# Side-chain replacements in a minibinder against an actinomycete phosphopantetheine-binding protein

An exposed leucine near the start of a helix, flanked by acidic side chains, distinguishes this site on the target, a phosphopantetheine-binding protein from Actinomycetes.

Target sequence, possibly a single domain: MSVDVFAFLVDALKSMNYDTSSVTRETALGANGLELESLAVAEVSIQVEDAYGVRFDEDEAERLAMMTVGDLADEITARMGQK

Starting minibinder, 94 residues: PSRLRAEAERAERLLNRLAGKPEPRKGAVFFVAFALLNLYRKILASDDPDAEELARIAAEAYDGLIRVLRERFGATPEEVARTFAEFARKFHFN

The predicted pose of the binder on its target:
């Protein structure tokens, strides 16, 4: 399950024209990694909601930008287990 | 293609995705509108030879989302300004 989510996130980032050739679970989404802009964070959160039903409110966008790709995959998986 | 063009194309995708939802979340619409305002300002401050075109794309997407906020959610100009001020304090990754 979390492996599938990680692959989904990599595909989403690739579709948004980010270079994913070196992305690992430890790759940061924000300043120390992929450097996602506000629109990219918004796009990822919307794609996740569409695919998995996991909702990230606007209060969480700052926190999402501070995560690694692996952290986000684990968070999505954990929230799927809660409903 | 410049980085700003990629961002403007992303803005179009987000508008289309949100406008196509039967029940978009108010907070998501606010957040994307805020991000588009910042993109617009960045384009105008740039030396990109396509800046006018890219700014128009960003502005059109922004206007569309502001219309959703006003017409579907009843957001006032004061609420928009207050919400964007809160976002400006929280988001520093541009």
């Amino acid at each position: 399950m979390s492996v599938d989510v990680f692959a989904f996130l990599v595909d989403a980032l690739k579709s948004m024209n980010y270079d994913t050739s070196s992305v690992t679970r430890e790759t940061a989404l924000g300043a120390n990694g992929l450097e996602l802009e506000s629109l990219a964070v918004a796009e990822v959160s919307i794609q996740v909601e569409d695919a998995y039903g996991v909702r990230f409110d606007e209060d969480e966008a700052e926190r999402l930008a501070m995560m690694t790709v692996g952290d986000l995959a684990d968070e999505i998986t954990a929230r799927m287990g809660q409903k | 293609p410049s980085r700003l063009r990629a961002e403007a194309e992303r803005a179009e995708r987000l508008l289309n995705r949100l406008a196509g939802k039967p029940e978009p979340r108010k907070g998501a619409v606010f957040f994307v509108a805020f991000a588009l305002l910042n993109l617009y300002r960045k384009i105008l401050a740039s030396d990109d030879p396509d800046a006018e075109e890219l700014a128009r794309i960003a502005a059109e997407a922004y206007d569309g989302l502001i219309r959703v906020l006003r017409e579907r959610f009843g957001a006032t100009p004061e609420e928009v300004a207050r919400t964007f001020a809160e976002f400006a304090r929280k988001f520093h990754f541009n």

All structures and binding outcomes here were predicted by computation, and none was measured. Each step altered the best design so far, called the template, and was compared with it.

## Step 1: Ala35Asn

Ala35, in the binder's second helix, rested against target Ser38 and Leu39. Replacing it with asparagine tended to improve predicted binding, and the variant became the template. Asn35 kept the Leu39 contact and hydrogen-bonded to Ser38. Either that bond or the fuller side chain could have helped.

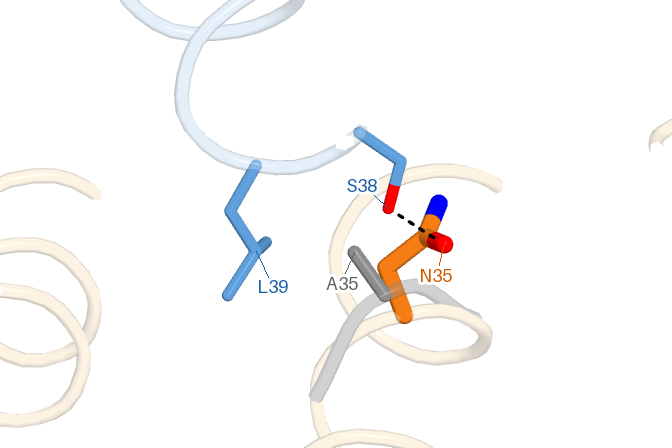
Ala35Asn beside target Ser38 and Leu39, with the old side chain gray, the new one orange and target residues blue. Dashes in these pictures mark polar contacts in a single prediction; some don't hold up in repeat predictions, and the text doesn't count them.

## Step 2: Gly27Lys

Gly27, earlier in the same binder helix, only grazed target Glu58. Predicted affinity for the Gly27Lys variant stayed about the same, and the template was retained. Lys27 lay against Glu58 and formed a salt bridge with target Asp59, while binder Arg25 lost its hydrogen bond to the target Phe56 backbone. Gain and loss may have cancelled.

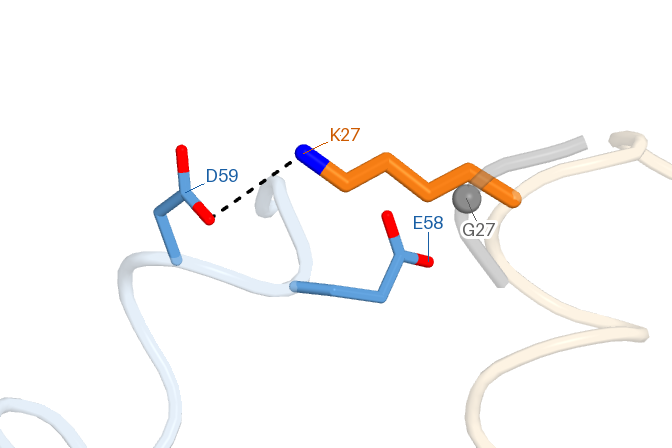
Gly27Lys with target Glu58 and Asp59.

## Step 3: Asn35Ile

Binder Asn35 hydrogen-bonded to target Ser38 and touched target Leu39. Introduced into this binder, Asn35Ile was roughly neutral for modelled binding, so asparagine stayed. Isoleucine contacted both residues without the hydrogen bond, suggesting that asparagine's advantage over alanine could have come largely from filling space.

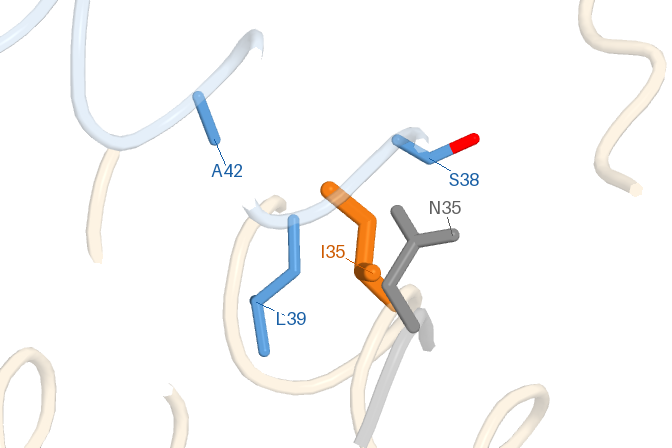
Asn35Ile with target Ser38, Leu39 and Ala42.

## Step 4: Glu7Arg

Glu7, in the binder's first helix, lay against target Glu37, another acidic residue. Arginine here tended to improve computed binding and was carried forward. Arg7 still touched Glu37, and exchanging a negative charge for a positive one probably turned repulsion into attraction.

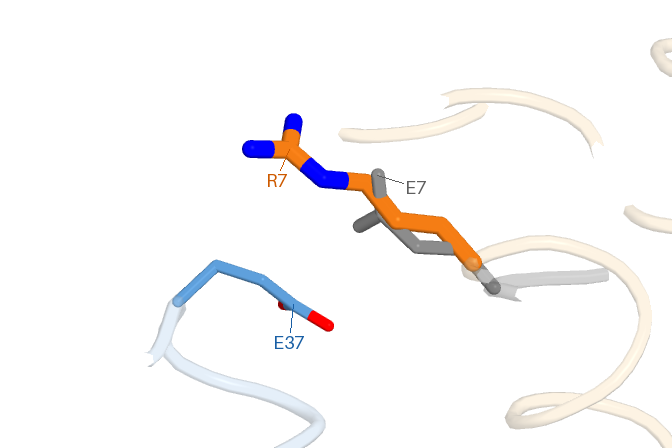
Glu7Arg with target Glu37.

## Step 5: Arg17Ile and His92Pro

In the binder's first helix, Arg17 contacted target Ile46 and paired with target Asp50, while His92, in its terminal loop, brushed target Glu62. Predicted affinity for the double variant was essentially unchanged, and neither replacement was kept. Ile17 only skimmed target Glu43 and Ile46, and Pro92 made no lasting contact. The Asp50 salt bridge was lost, as was that between binder Lys90 and target Asp59, so neither appeared essential.

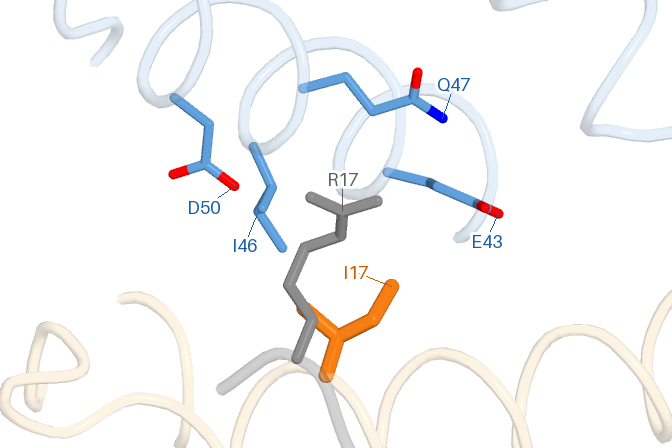
Arg17Ile with target Glu43, Ile46, Gln47 and Asp50.

## Step 6: Phe93Arg

Phe93, in the binder's terminal loop, leaned on target Glu62. Phe93Arg was a setback for predicted binding and was dropped. Arg93 found no stable partner, and binder Asn35 and Phe91 lost their packing against target Ser38 and Glu58, respectively. The aromatic ring may have helped seat the loop.

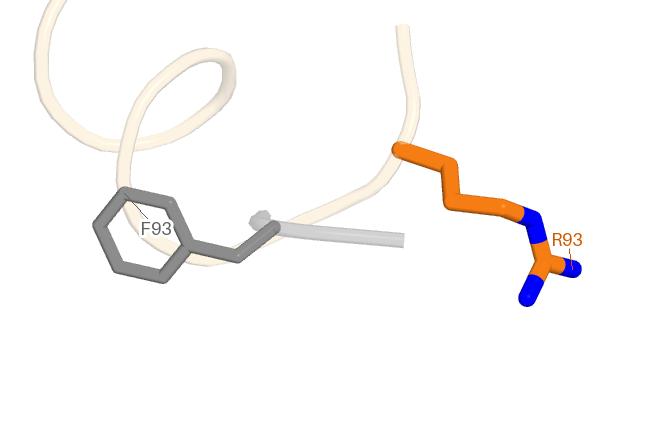
Phe93Arg, with the old binder laid onto the new pose and no target residue near enough to draw.

## Step 7: Leu36Thr

Leu36, in the binder's second helix, made marginal contact with target Leu39. Threonine in its place greatly improved predicted binding and entered the template. Thr36 was just as peripheral, although binder Phe31 gained contact with target Ser38 and binder Arg10 lost contact with target Tyr18. These shifts did not explain so large an effect; a smaller residue may have let the helix settle better.

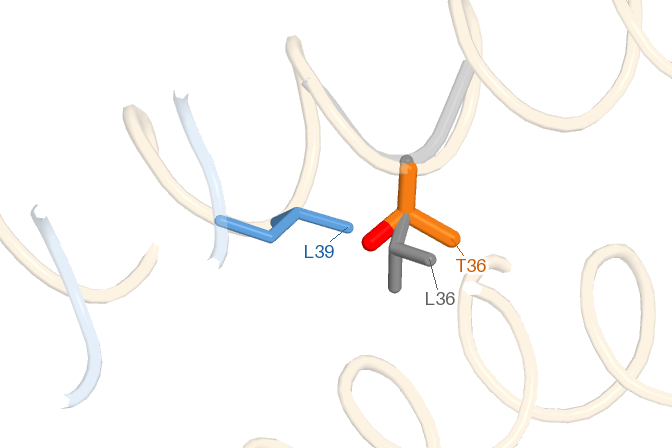
Leu36Thr with target Leu39.

## Step 8: Leu39Trp

The binder's own Leu39, in its second helix, lightly touched the target's Leu39. Predicted affinity for the Leu39Trp variant went down, and leucine was retained. Trp39 pressed against target Glu37 and Leu39 and hydrogen-bonded to the former, but salt bridges from binder Arg7 to Glu37 and binder Arg25 to target Asp57 disappeared. The bulky ring probably disturbed the wider fit.

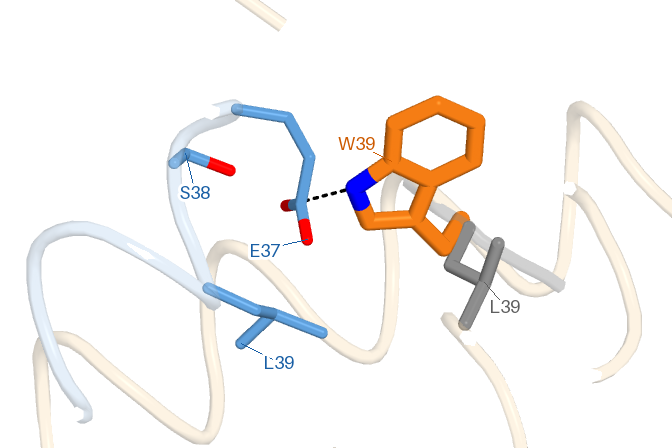
Binder Leu39Trp with target Glu37, Ser38 and Leu39.

## Step 9: Leu14Arg

Leu14, in the binder's first helix, nestled among target Leu39, Ala42 and Glu43. Leu14Arg was a severe setback for computed binding and was discarded. The variant could not be placed reliably on the target, leaving its contacts unknown. A long, charged side chain was presumably hard to bury in this largely nonpolar spot.

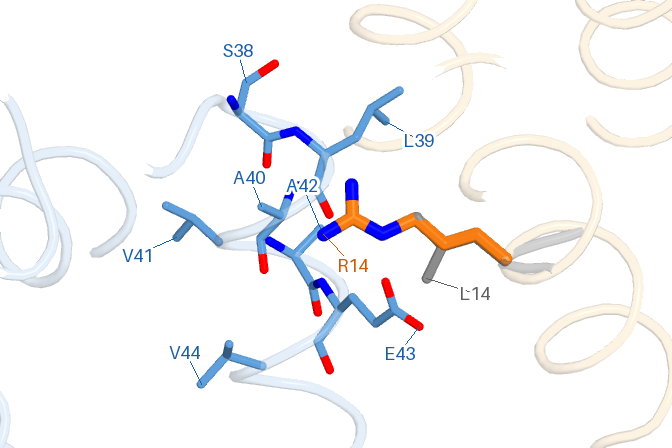
Leu14Arg laid onto the earlier design's pose, with target Ser38 through Val44.

## Step 10: Arg7Ala

In the current template, binder Arg7 both touched target Glu37 and formed a salt bridge with it. Shortening it to alanine tended to worsen predicted binding, so arginine stayed. Ala7 scarcely reached target Glu37 or Leu39. Arginine thus seemed to contribute something beyond the removal of the original acid.

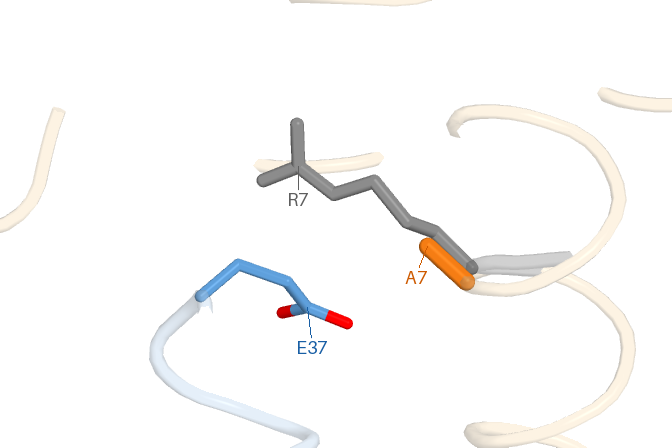
Arg7Ala with target Glu37.

## Step 11: Ala28Tyr

Ala28, in the binder's second helix, just reached target Glu58. Predicted affinity for the Ala28Tyr variant remained about level, and the template stood. Tyr28 spread across target Ser45, Ile46 and Phe56 through Glu58, hydrogen-bonding to the Phe56 backbone. Loss of the salt bridge from binder Arg7 to target Glu37, or the cost of burying polar groups, may have offset this gain.

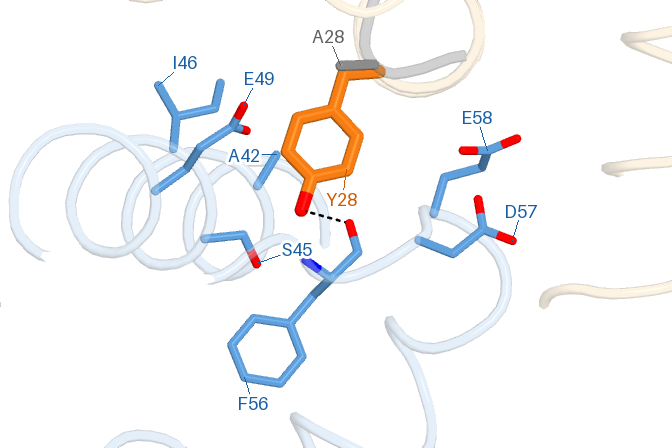
Ala28Tyr with target residues including Ser45, Ile46, Phe56, Asp57 and Glu58.

## Step 12: Arg7Gly and Arg13Lys

Arg7 and Arg13, in the binder's first helix, formed salt bridges with target Glu37 and Glu43, respectively. Introduced together, the replacements set modelled binding back and were not kept. Lys13 preserved its bridge, whereas Gly7 could not. Position 7 was the likelier cause, given the alanine result and glycine's low helix propensity, but neither replacement was tested alone.

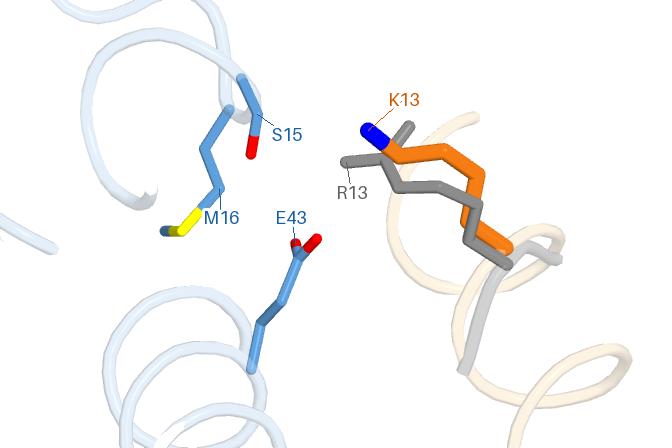
Arg13Lys with target Ser15, Met16 and Glu43.

## Step 13: Leu14Phe

Binder Leu14, seated against target Leu39, Ala42 and Glu43, was replaced with phenylalanine. This sharply worsened predicted binding, and leucine remained. Phe14 kept those contacts and extended to target Ile46, which binder Leu18 no longer touched. Taken with the arginine result, this suggested a space that demanded leucine's size and shape, with hydrophobicity alone insufficient.

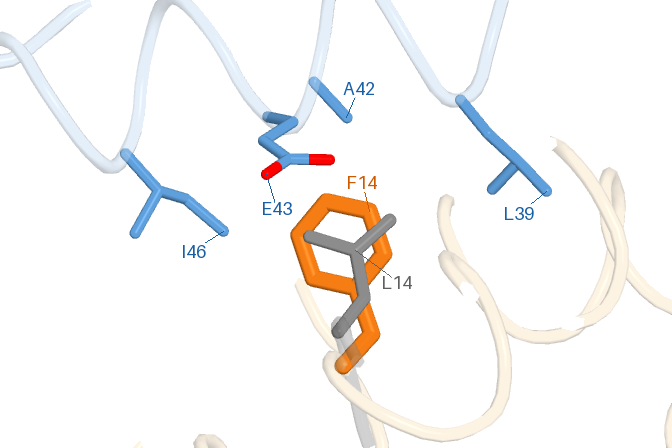
Leu14Phe with target Leu39, Ala42, Glu43 and Ile46.

## Step 14: Phe31Arg

Phe31, in the binder's second helix, spanned target Ser38, Ala42, Glu58 and Ala61. Predicted affinity for the Phe31Arg variant fell, and it was set aside. Arg31 kept these contacts except Ser38, and binder Phe91 parted from target Glu62. A charged group probably suited the alanine-lined surface less well than a nonpolar ring.

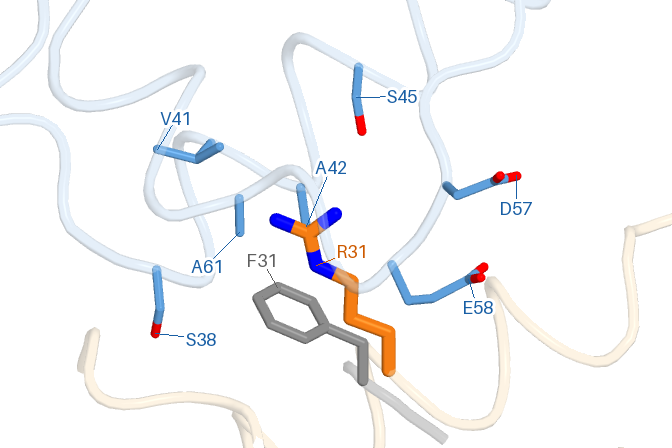
Phe31Arg with target residues including Ser38, Ala42, Glu58 and Ala61.

## Step 15: Arg25Tyr

Binder loop residue Arg25 paired with target Glu49, Asp57 and Glu58, hydrogen-bonded to the target Phe56 backbone and lay against the like-charged target Arg55. Arg25Tyr was about neutral for computed binding and was not adopted. Tyr25 contacted Arg55 and Asp57 and hydrogen-bonded to Asp57 and Glu58. These bonds, with relief from repulsion, may have compensated for the lost salt bridges.

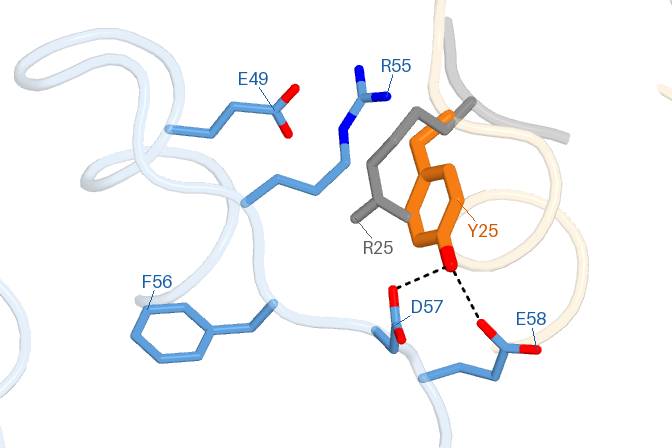
Arg25Tyr with target Glu49 and Arg55 through Glu58.

## Step 16: Gly27His

Binder Gly27 lay at the edge of target Glu58. Histidine here tended to weaken predicted binding, so glycine stayed. Unlike lysine, His27 gained no firm contact, while binder Arg7 lost its salt bridge to target Glu37 and binder Phe31 left target Ser38. The added bulk apparently brought a cost without compensation.

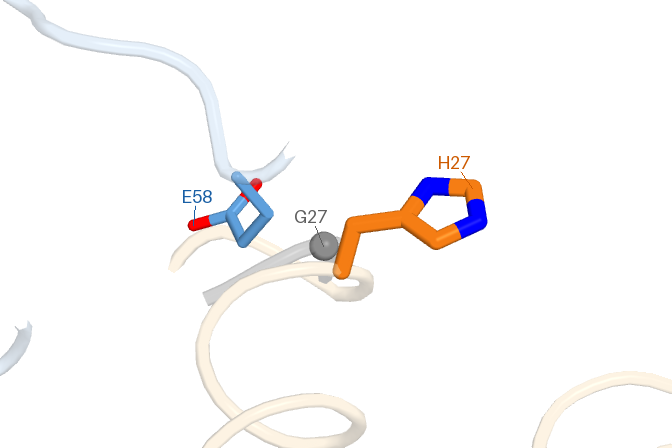
Gly27His with target Glu58.

## Step 17: Thr36Glu

Binder Thr36 made only glancing contact with target Leu39. Predicted affinity for the Thr36Glu variant dropped, and threonine was retained. Glu36 met that leucine more fully, but binder Phe31 lost the contact with target Ser38 that had arrived with threonine. Greater length, or negative charge near an acidic target, may have been responsible.

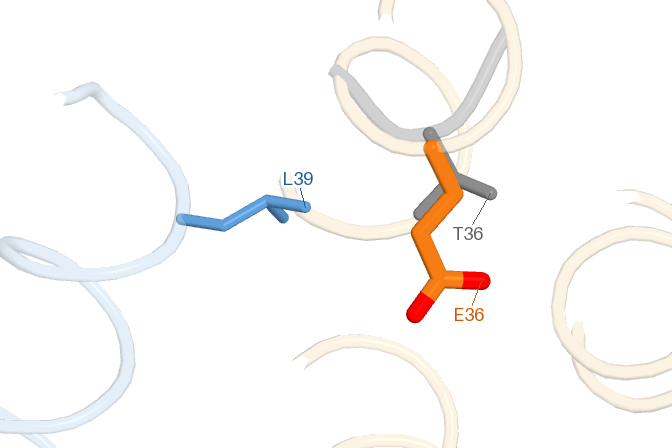
Thr36Glu with target Leu39.

## Step 18: Arg10Met

Arg10, in the binder's first helix, bridged target Glu37 and Glu43, hydrogen-bonded to the target Met16 backbone and lay along target Leu39, Ala40 and Glu43. Arg10Met was a setback for expected binding and was rejected. Met10 preserved the packing and touched Met16 but made none of the polar bonds, which implied that arginine's charged tip mattered.

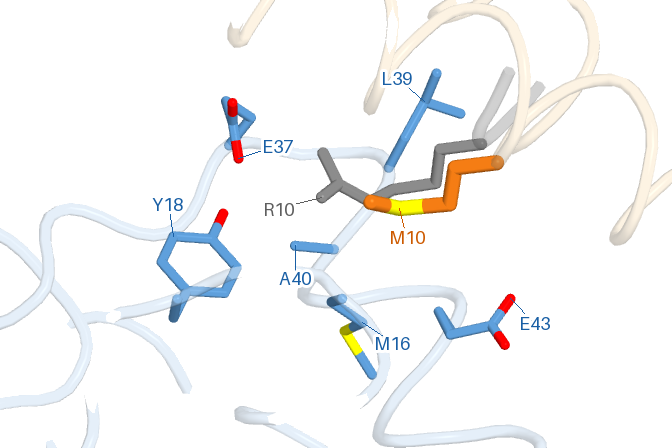
Arg10Met with target residues including Met16, Glu37, Leu39, Ala40 and Glu43.

## Step 19: Ala6Val and Ala28Met

Ala6, in the binder's first helix, had no persistent target contact, and Ala28, in its second, grazed target Glu58. Together, Ala6Val and Ala28Met tended to improve predicted binding, and both were kept. Val6 met target Asn17, Met28 covered target Ala42 and Ile46, and binder Val32 reached target Leu39, although binder Arg7 lost its salt bridge. Added nonpolar packing probably helped, but neither replacement could be credited alone.

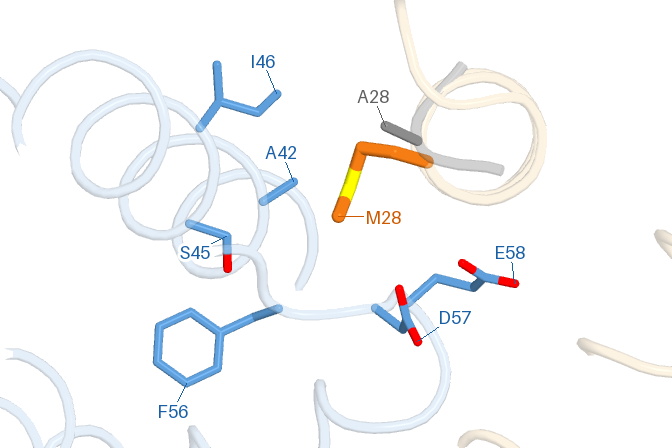
Ala28Met with target residues including Ala42, Ile46 and Glu58.

## The final design and the target's preferences

The best design carried Ala6Val, Glu7Arg, Ala28Met, Ala35Asn and Leu36Thr. It ranked far above the start in predicted binding, and its interface was modelled with confidence.

Final sequence: PSRLRVRAERAERLLNRLAGKPEPRKGMVFFVAFNTLNLYRKILASDDPDAEELARIAAEAYDGLIRVLRERFGATPEEVARTFAEFARKFHFN

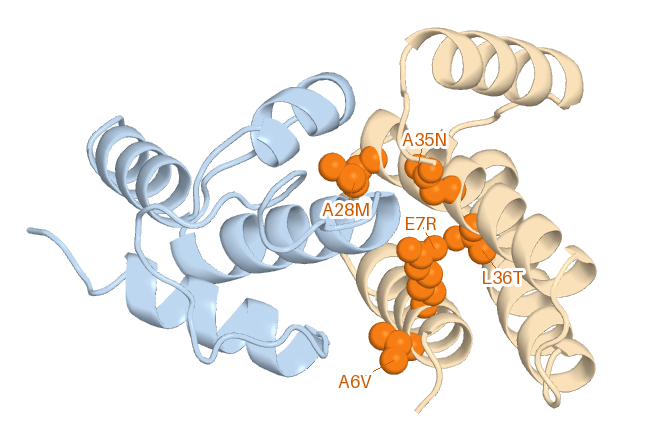
The final complex, with the target pale blue, the binder pale orange and side chains that differ from the start as orange spheres.

The predictions favored a closely fitted nonpolar core over target Leu39, Ala42 and Ala61, built on binder Leu14 and Phe31, with aromatic Phe93 alongside. Binder position 35 did better with asparagine or isoleucine than with alanine, and position 36 with compact threonine than with leucine or glutamate. Binder Val6 and Met28 were favored as a pair.

Around that core, the predictions favored arginine at binder positions 7 and 10, facing the acidic patch of target Glu37 and Glu43, whereas the salt bridges from binder positions 17 and 25 appeared replaceable. On the binder, they disfavored an acidic or very small residue at 7, arginine at 14, 31 or 93, phenylalanine at 14, histidine at 27 and tryptophan at 39. Additional contacts alone did not ensure stronger predicted binding; size and charge also had to suit the target surface opposite.